Student: The target is probable nuclear transport factor 2 from Rhabditida, with this sequence: MSFNPDYESVAKAFIQHYYSKFDVGDGMSRAQGLSDLYDPENSYMTFEGQQAKGRDGILQKFTTLGFTKIQRAITVIDSQPLYDGSIQVMVLGQLKTDEDPINPFSQVFILRPNNQGSYFIGNEIFRLDLHNN

The starting design is an 89-residue minibinder: SMTQEEVVAEIKARLLRVKDLIKAIQDNLDLYDELKDEVEDLMEEAKELIPQLDPPKAAGQDKVLATYQGRYRRAKARAAEHAAAKAAQ

Where do they meet?

Tutor: The structures here are modelled, so every effect on binding is a prediction rather than a measurement. Binder helix 3 runs past the target's acidic D98 and D100, neighbouring P101 and N103, and loop residues E48, F67, L130 and H131. Binder helix 1 reaches target Q50 and H131.

Student: Call the best design so far the parent. What does G60->H do in binder helix 3?

Tutor: This variant is predicted to bind far worse. Binder G60 has no lasting target contact, and with histidine the binder cannot be placed reliably, so contacts do not explain the result.

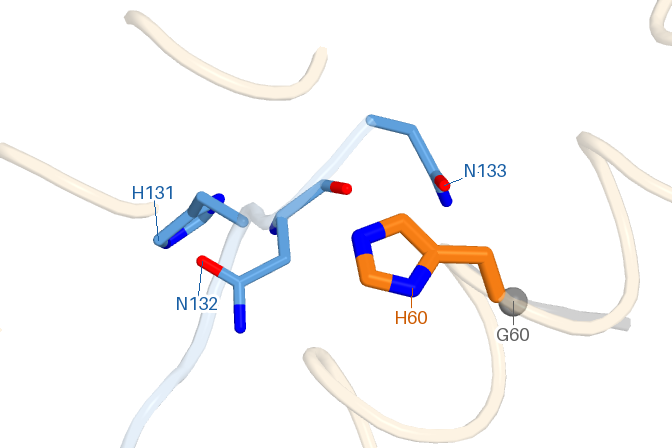
G60->H is overlaid on the parent's pose, with the old residue gray, the new one orange, and target H131, N132 and N133 blue. Each close-up shows one of several predicted models, with close polar atoms joined by dashes; the text goes by what most predictions agree on, which may be fewer bonds.

Student: What about L15->F in helix 1 with R73->T in helix 3?

Tutor: Together they are predicted to impair binding greatly. Binder L15 only grazes target H131, while R73 forms a salt bridge with target D100. Threonine lacks that charge, but the variant's placement is uncertain and neither replacement is isolated.

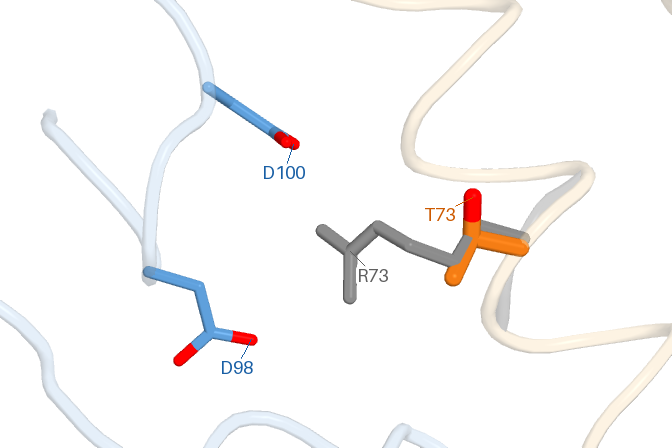
R73->T is overlaid near target D98 and D100.

Student: And Q26->Y in helix 1, with A66->T and R74->H in helix 3?

Tutor: That variant is predicted to bind much worse, with no dependable pose. Binder Q26 hydrogen-bonds to target Q50, and A66 rests on target P101. Binder R74 lies against target G66 and F67 and pairs with D98 and D100. A shorter, mostly neutral histidine probably suits that acidic patch poorly, though the other replacements may contribute.

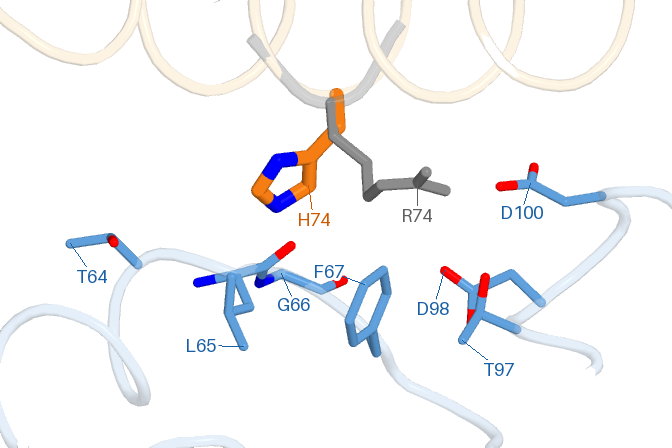
R74->H is superimposed beside target G66, F67, D98 and D100.

Student: How does K19->W in helix 1 fare with R71->S in helix 3?

Tutor: The pair is predicted to impair binding severely. It removes possible repulsion between binder K19 and target R127, but also binder R71's salt bridge to target E48. Either tryptophan's bulk or serine's short reach could matter; the modelled complex is too uncertain to say.

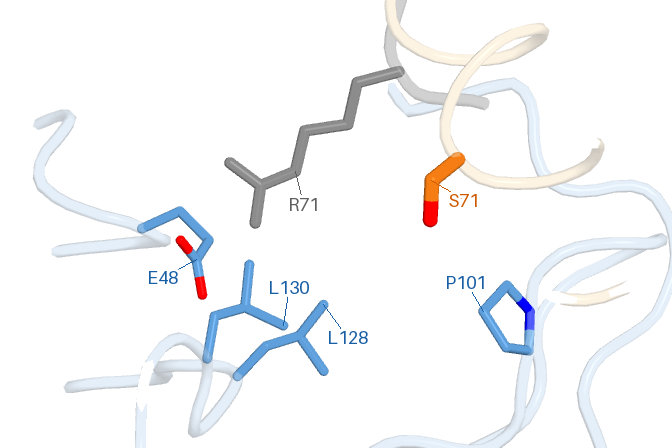
R71->S is overlaid near target E48, L128 and L130.

Student: Suppose L16->V in helix 1 accompanies K63->S and R78->Y in helix 3.

Tutor: The result is predicted to bind far worse. Binder L16 brushes target H131, and R78 leans on target T64. Binder K63 lies along target P101 and N103 and hydrogen-bonds to the I102 backbone. Serine may be too short for that job, but no trustworthy pose separates the effects.

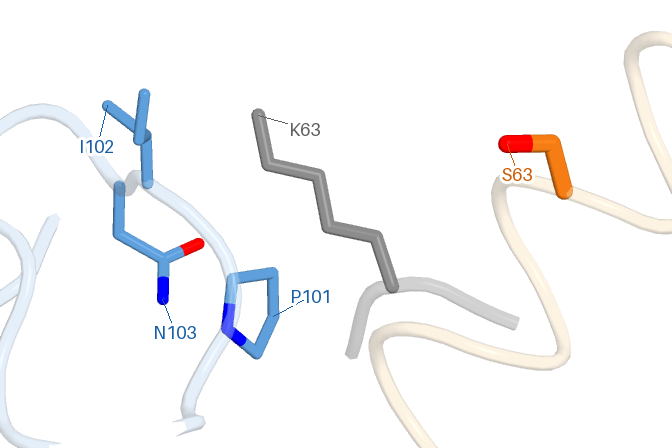
K63->S is superimposed beside target P101, I102 and N103.

Student: What of K12->L in helix 1, with T67->M and R73->H in helix 3?

Tutor: They are predicted to impair binding sharply, leaving the binder's position unclear. In the parent, K12 touches target H131, R73 pairs with target D100, and T67 hydrogen-bonds to target N103 while touching L130. Methionine lacks threonine's hydroxyl, which is one possible cause.

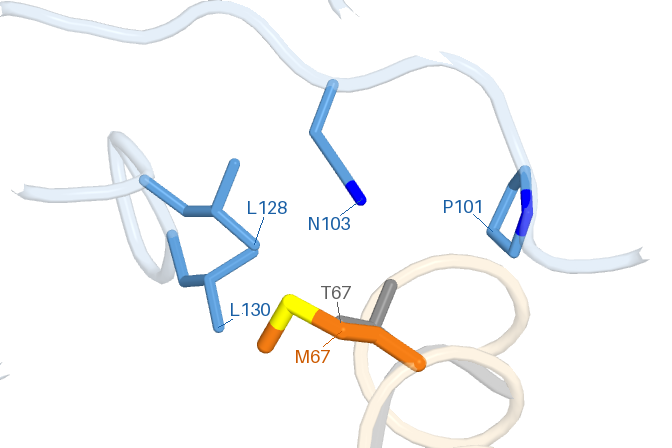
T67->M is overlaid near target N103 and L130.

Student: And K63->R alone, in helix 3?

Tutor: It is predicted to improve binding, and this variant becomes the parent. Arginine keeps the contact with target P101 and hydrogen-bonds to N103 instead of the I102 backbone. The charge is unchanged, so its broader hydrogen-bonding tip probably fits here better.

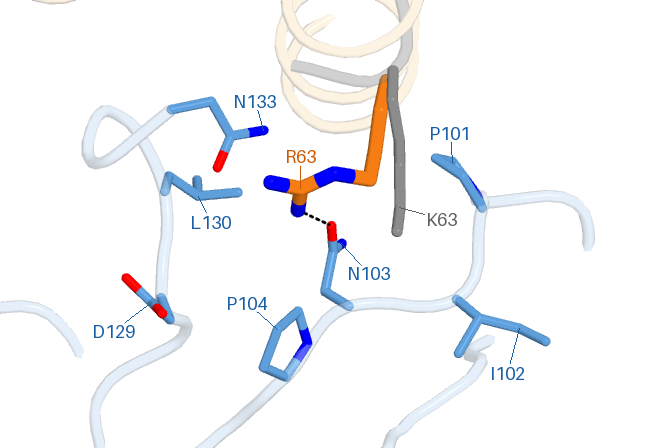
K63->R is shown with target P101, I102 and N103.

Student: What happens with L15->I in helix 1 and R63->M in helix 3?

Tutor: This variant is predicted to bind much worse and has no clear placement. Binder L15 hardly reaches target H131, whereas R63 engages target P101 and N103. Methionine cannot donate arginine's hydrogen bond, making it the likelier culprit, though it is not tested alone.

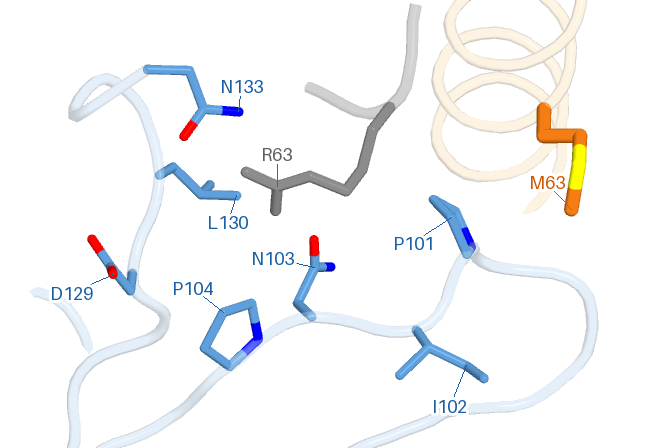
R63->M is overlaid near target P101 and N103.

Student: How about R74->L and R78->H, both in helix 3?

Tutor: These are predicted to impair binding heavily. Leucine cannot reproduce binder R74's salt bridges to target D98 and D100, and histidine may not reach target T64 as R78 does. That is inference, since the new contacts are unresolved.

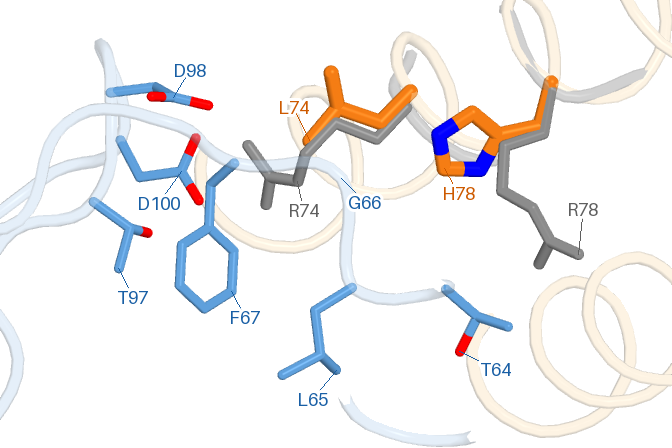
R74->L and R78->H are superimposed beside target T64, F67, D98 and D100.

Student: Take L16->H in helix 1, with R63->K and R71->K in helix 3.

Tutor: The combination is predicted to bind far worse, without a credible pose. Binder L16 now sits against target H131, R63 bonds to target N103, and R71 pairs with target E48. Both lysines preserve charge, but one undoes the earlier gain, and histidine makes a nonpolar contact more polar. Their shares are unknown.

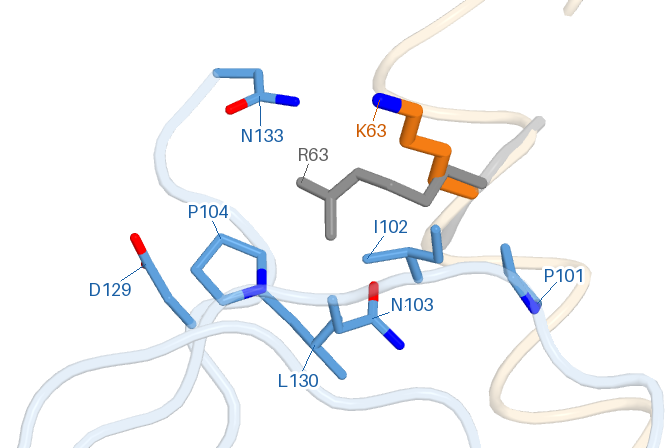
R63->K is overlaid near target P101, I102 and N103.

Student: What do T67->Y and A88->R do in helix 3?

Tutor: They are predicted to impair binding greatly. Binder A88 has no regular target partner, so suspicion falls on replacing compact T67 with a large ring beside target N103 and L130. The pose is too doubtful to confirm crowding.

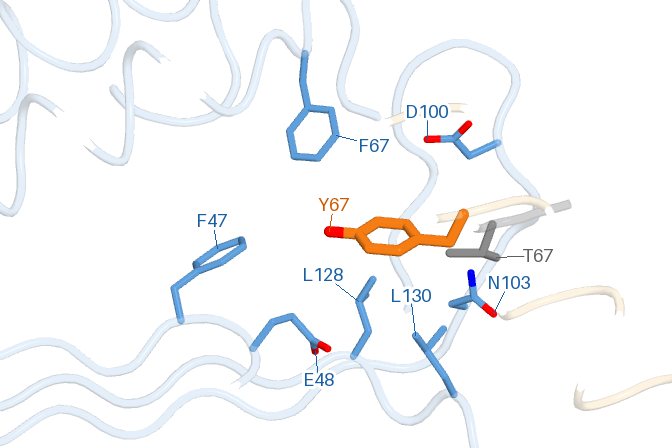
T67->Y is shown with target E48, F67, N103 and L130.

Student: And R73->M with R78->W, in the same helix?

Tutor: That variant is predicted to bind much worse. Binder R73 only skims target D100 in this parent, while R78 rests on target T64. Losing positive charge near the target's acidic loop might matter, as might tryptophan's bulk, but no reliable arrangement emerges.

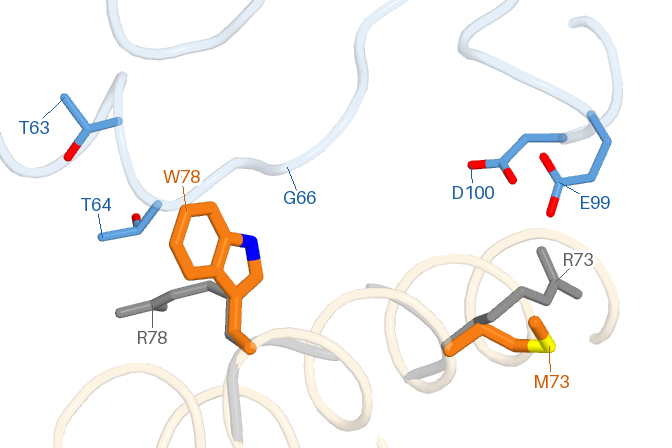
R73->M and R78->W are overlaid near target T64, E99 and D100.

Student: What about K23->H in helix 1 with R71->H in helix 3?

Tutor: This pair is predicted to improve binding, and both carry forward alongside R63. Binder H23 keeps the contact with target Q50 and adds a hydrogen bond to K61, which also gains a salt bridge from binder D27. Binder H71 gives up the bridge to target E48 and merely brushes D100 and L128. Removing a positive charge near target K61 may help, though neither replacement can take sole credit.

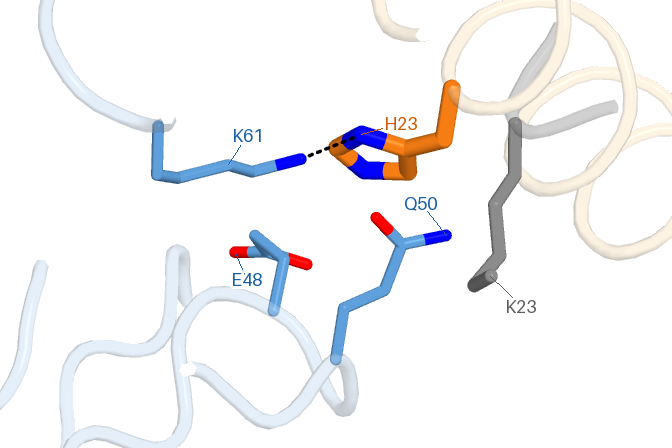
K23->H is shown with target E48, Q50 and K61.

Student: How does Y68->Q fare in helix 3?

Tutor: On its own it is predicted to impair binding severely. Binder Y68 lies against target L130 and H131 and hydrogen-bonds to H131. With glutamine the placement becomes uncertain. Since glutamine can also hydrogen-bond, the ring's surface and reach probably matter.

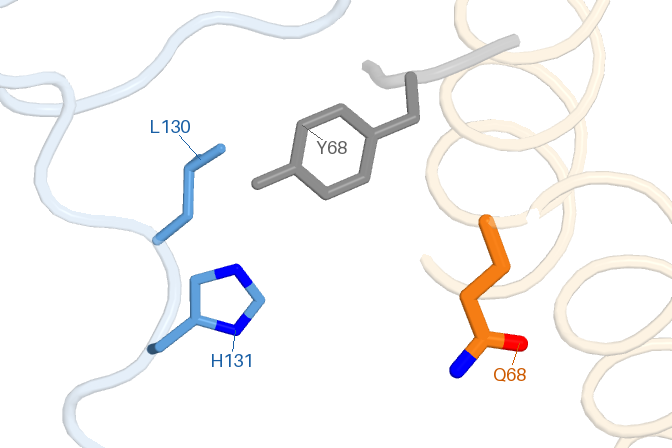
Y68->Q is superimposed beside target L130 and H131.

Student: Consider K12->R, K19->H and Q26->E, all in helix 1.

Tutor: The variant is predicted to bind worse. Binder R12 touches target H131 as lysine does, and position 26 remains at the fringe of target K61 and T64. Binder H19 keeps a hydrogen bond to target E48's backbone and rests against that residue, but loses the salt bridge K19 makes to it in this parent. That loss may outweigh reduced repulsion from target R127, though it is not isolated.

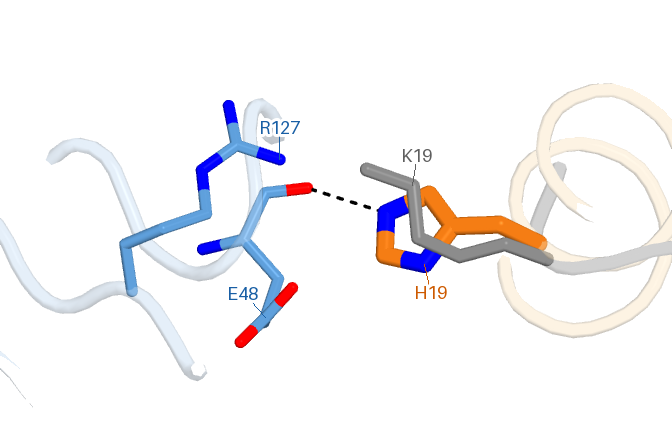
K19->H is shown with target E48 and R127.

Student: What does G60->H in helix 3 do on this parent?

Tutor: It is predicted to bind about equally well, so the parent stays. Where glycine has no steady partner, H60 hydrogen-bonds to target L130's backbone and touches N133, without evident net gain. The contrast with the starting design suggests that this replacement depends on the rest of the binder.

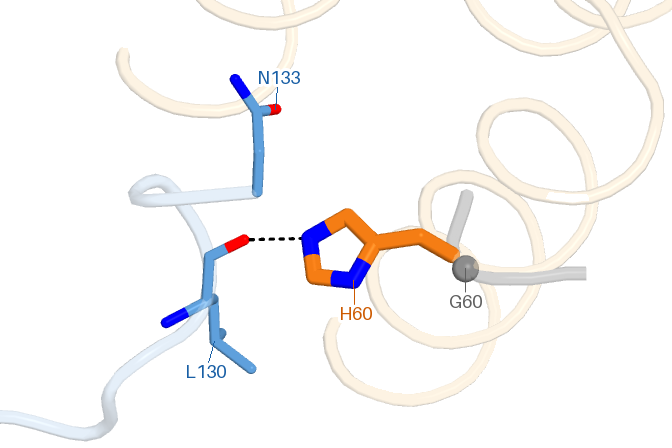
G60->H is shown with target L130 and N133.

Student: And H23->K in helix 1, with Y68->H and R73->H in helix 3?

Tutor: Together they are predicted to impair binding greatly, with no settled pose. Lysine puts positive charge where binder H23 bonds to target K61, and histidine shrinks the ring covering target L130 and H131. Either seems a likelier cause than losing binder R73, which only grazes target E99 and D100.

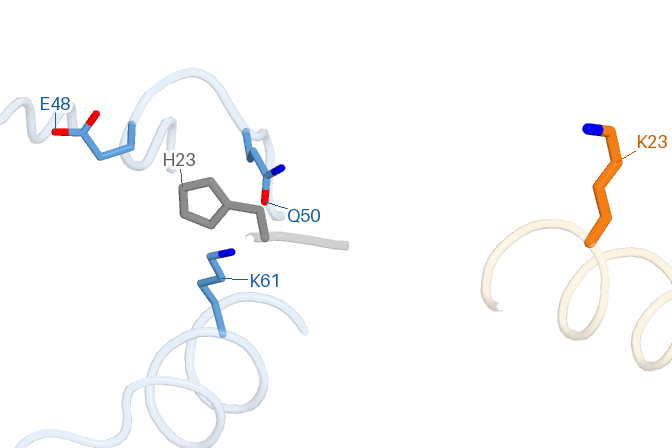
H23->K is overlaid near target E48, Q50 and K61.

Student: What about H23->T in helix 1, with G60->H and H71->Q in helix 3?

Tutor: This variant is predicted to bind better, and all three are kept. Binder T23 retains contact with target Q50 but loses the bond to K61. Binder H60 adds a hydrogen bond to target L130's backbone, while Q71, like histidine, scarcely meets target D100 and L128. Elsewhere, binder K12 loses target H131, and K19 loses its bonds to target E48. These contacts do not readily explain the gain.

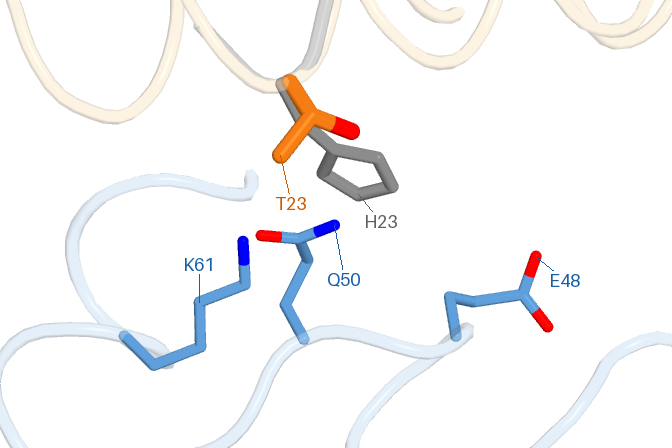
H23->T is shown with target E48, Q50 and K61.

Student: Which design comes out best overall?

Tutor: That last variant, which is predicted to bind far better than the start. It carries K23->T, G60->H, K63->R and R71->Q: SMTQEEVVAEIKARLLRVKDLITAIQDNLDLYDELKDEVEDLMEEAKELIPQLDPPKAAHQDRVLATYQGQYRRAKARAAEHAAAKAAQ

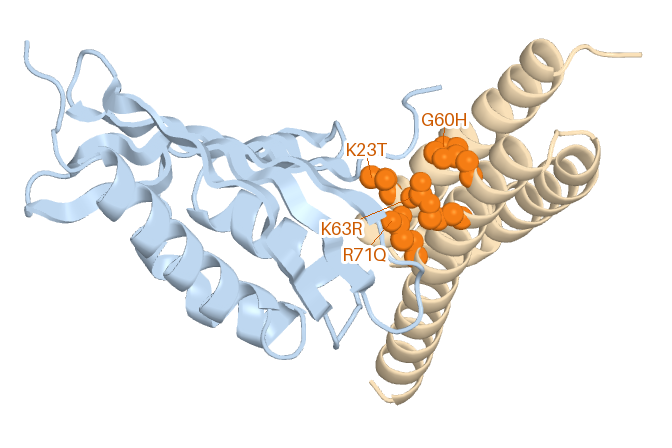
The final complex shows the target in pale blue and the binder in pale orange, with side chains that differ from the start as orange spheres.

Student: So what does this target want from a binder?

Tutor: The predictions favor an interface carried mainly by helix 3. Single replacements give the clearest support for arginine at 63, beside target P101 and N103, and tyrosine at 68, against target L130 and H131. Combined replacements suggest keeping small, hydrogen-bonding T67 at target N103, positive R74 at target D98 and D100, and long R78 at target T64. Binder V64 and A66 supply small nonpolar contacts with target L130 and P101, respectively.

On helix 1, the favored design sets L16 against target H131, neutral T23 against target Q50, and acidic D27 opposite target K61. Binder T23, H60 and Q71 are favored as a set, and position 71 need not form a salt bridge. The predictions argue against losing the ring at 68 and, less directly, against enlarging 67 or stripping the charge from 63, 74 or 78.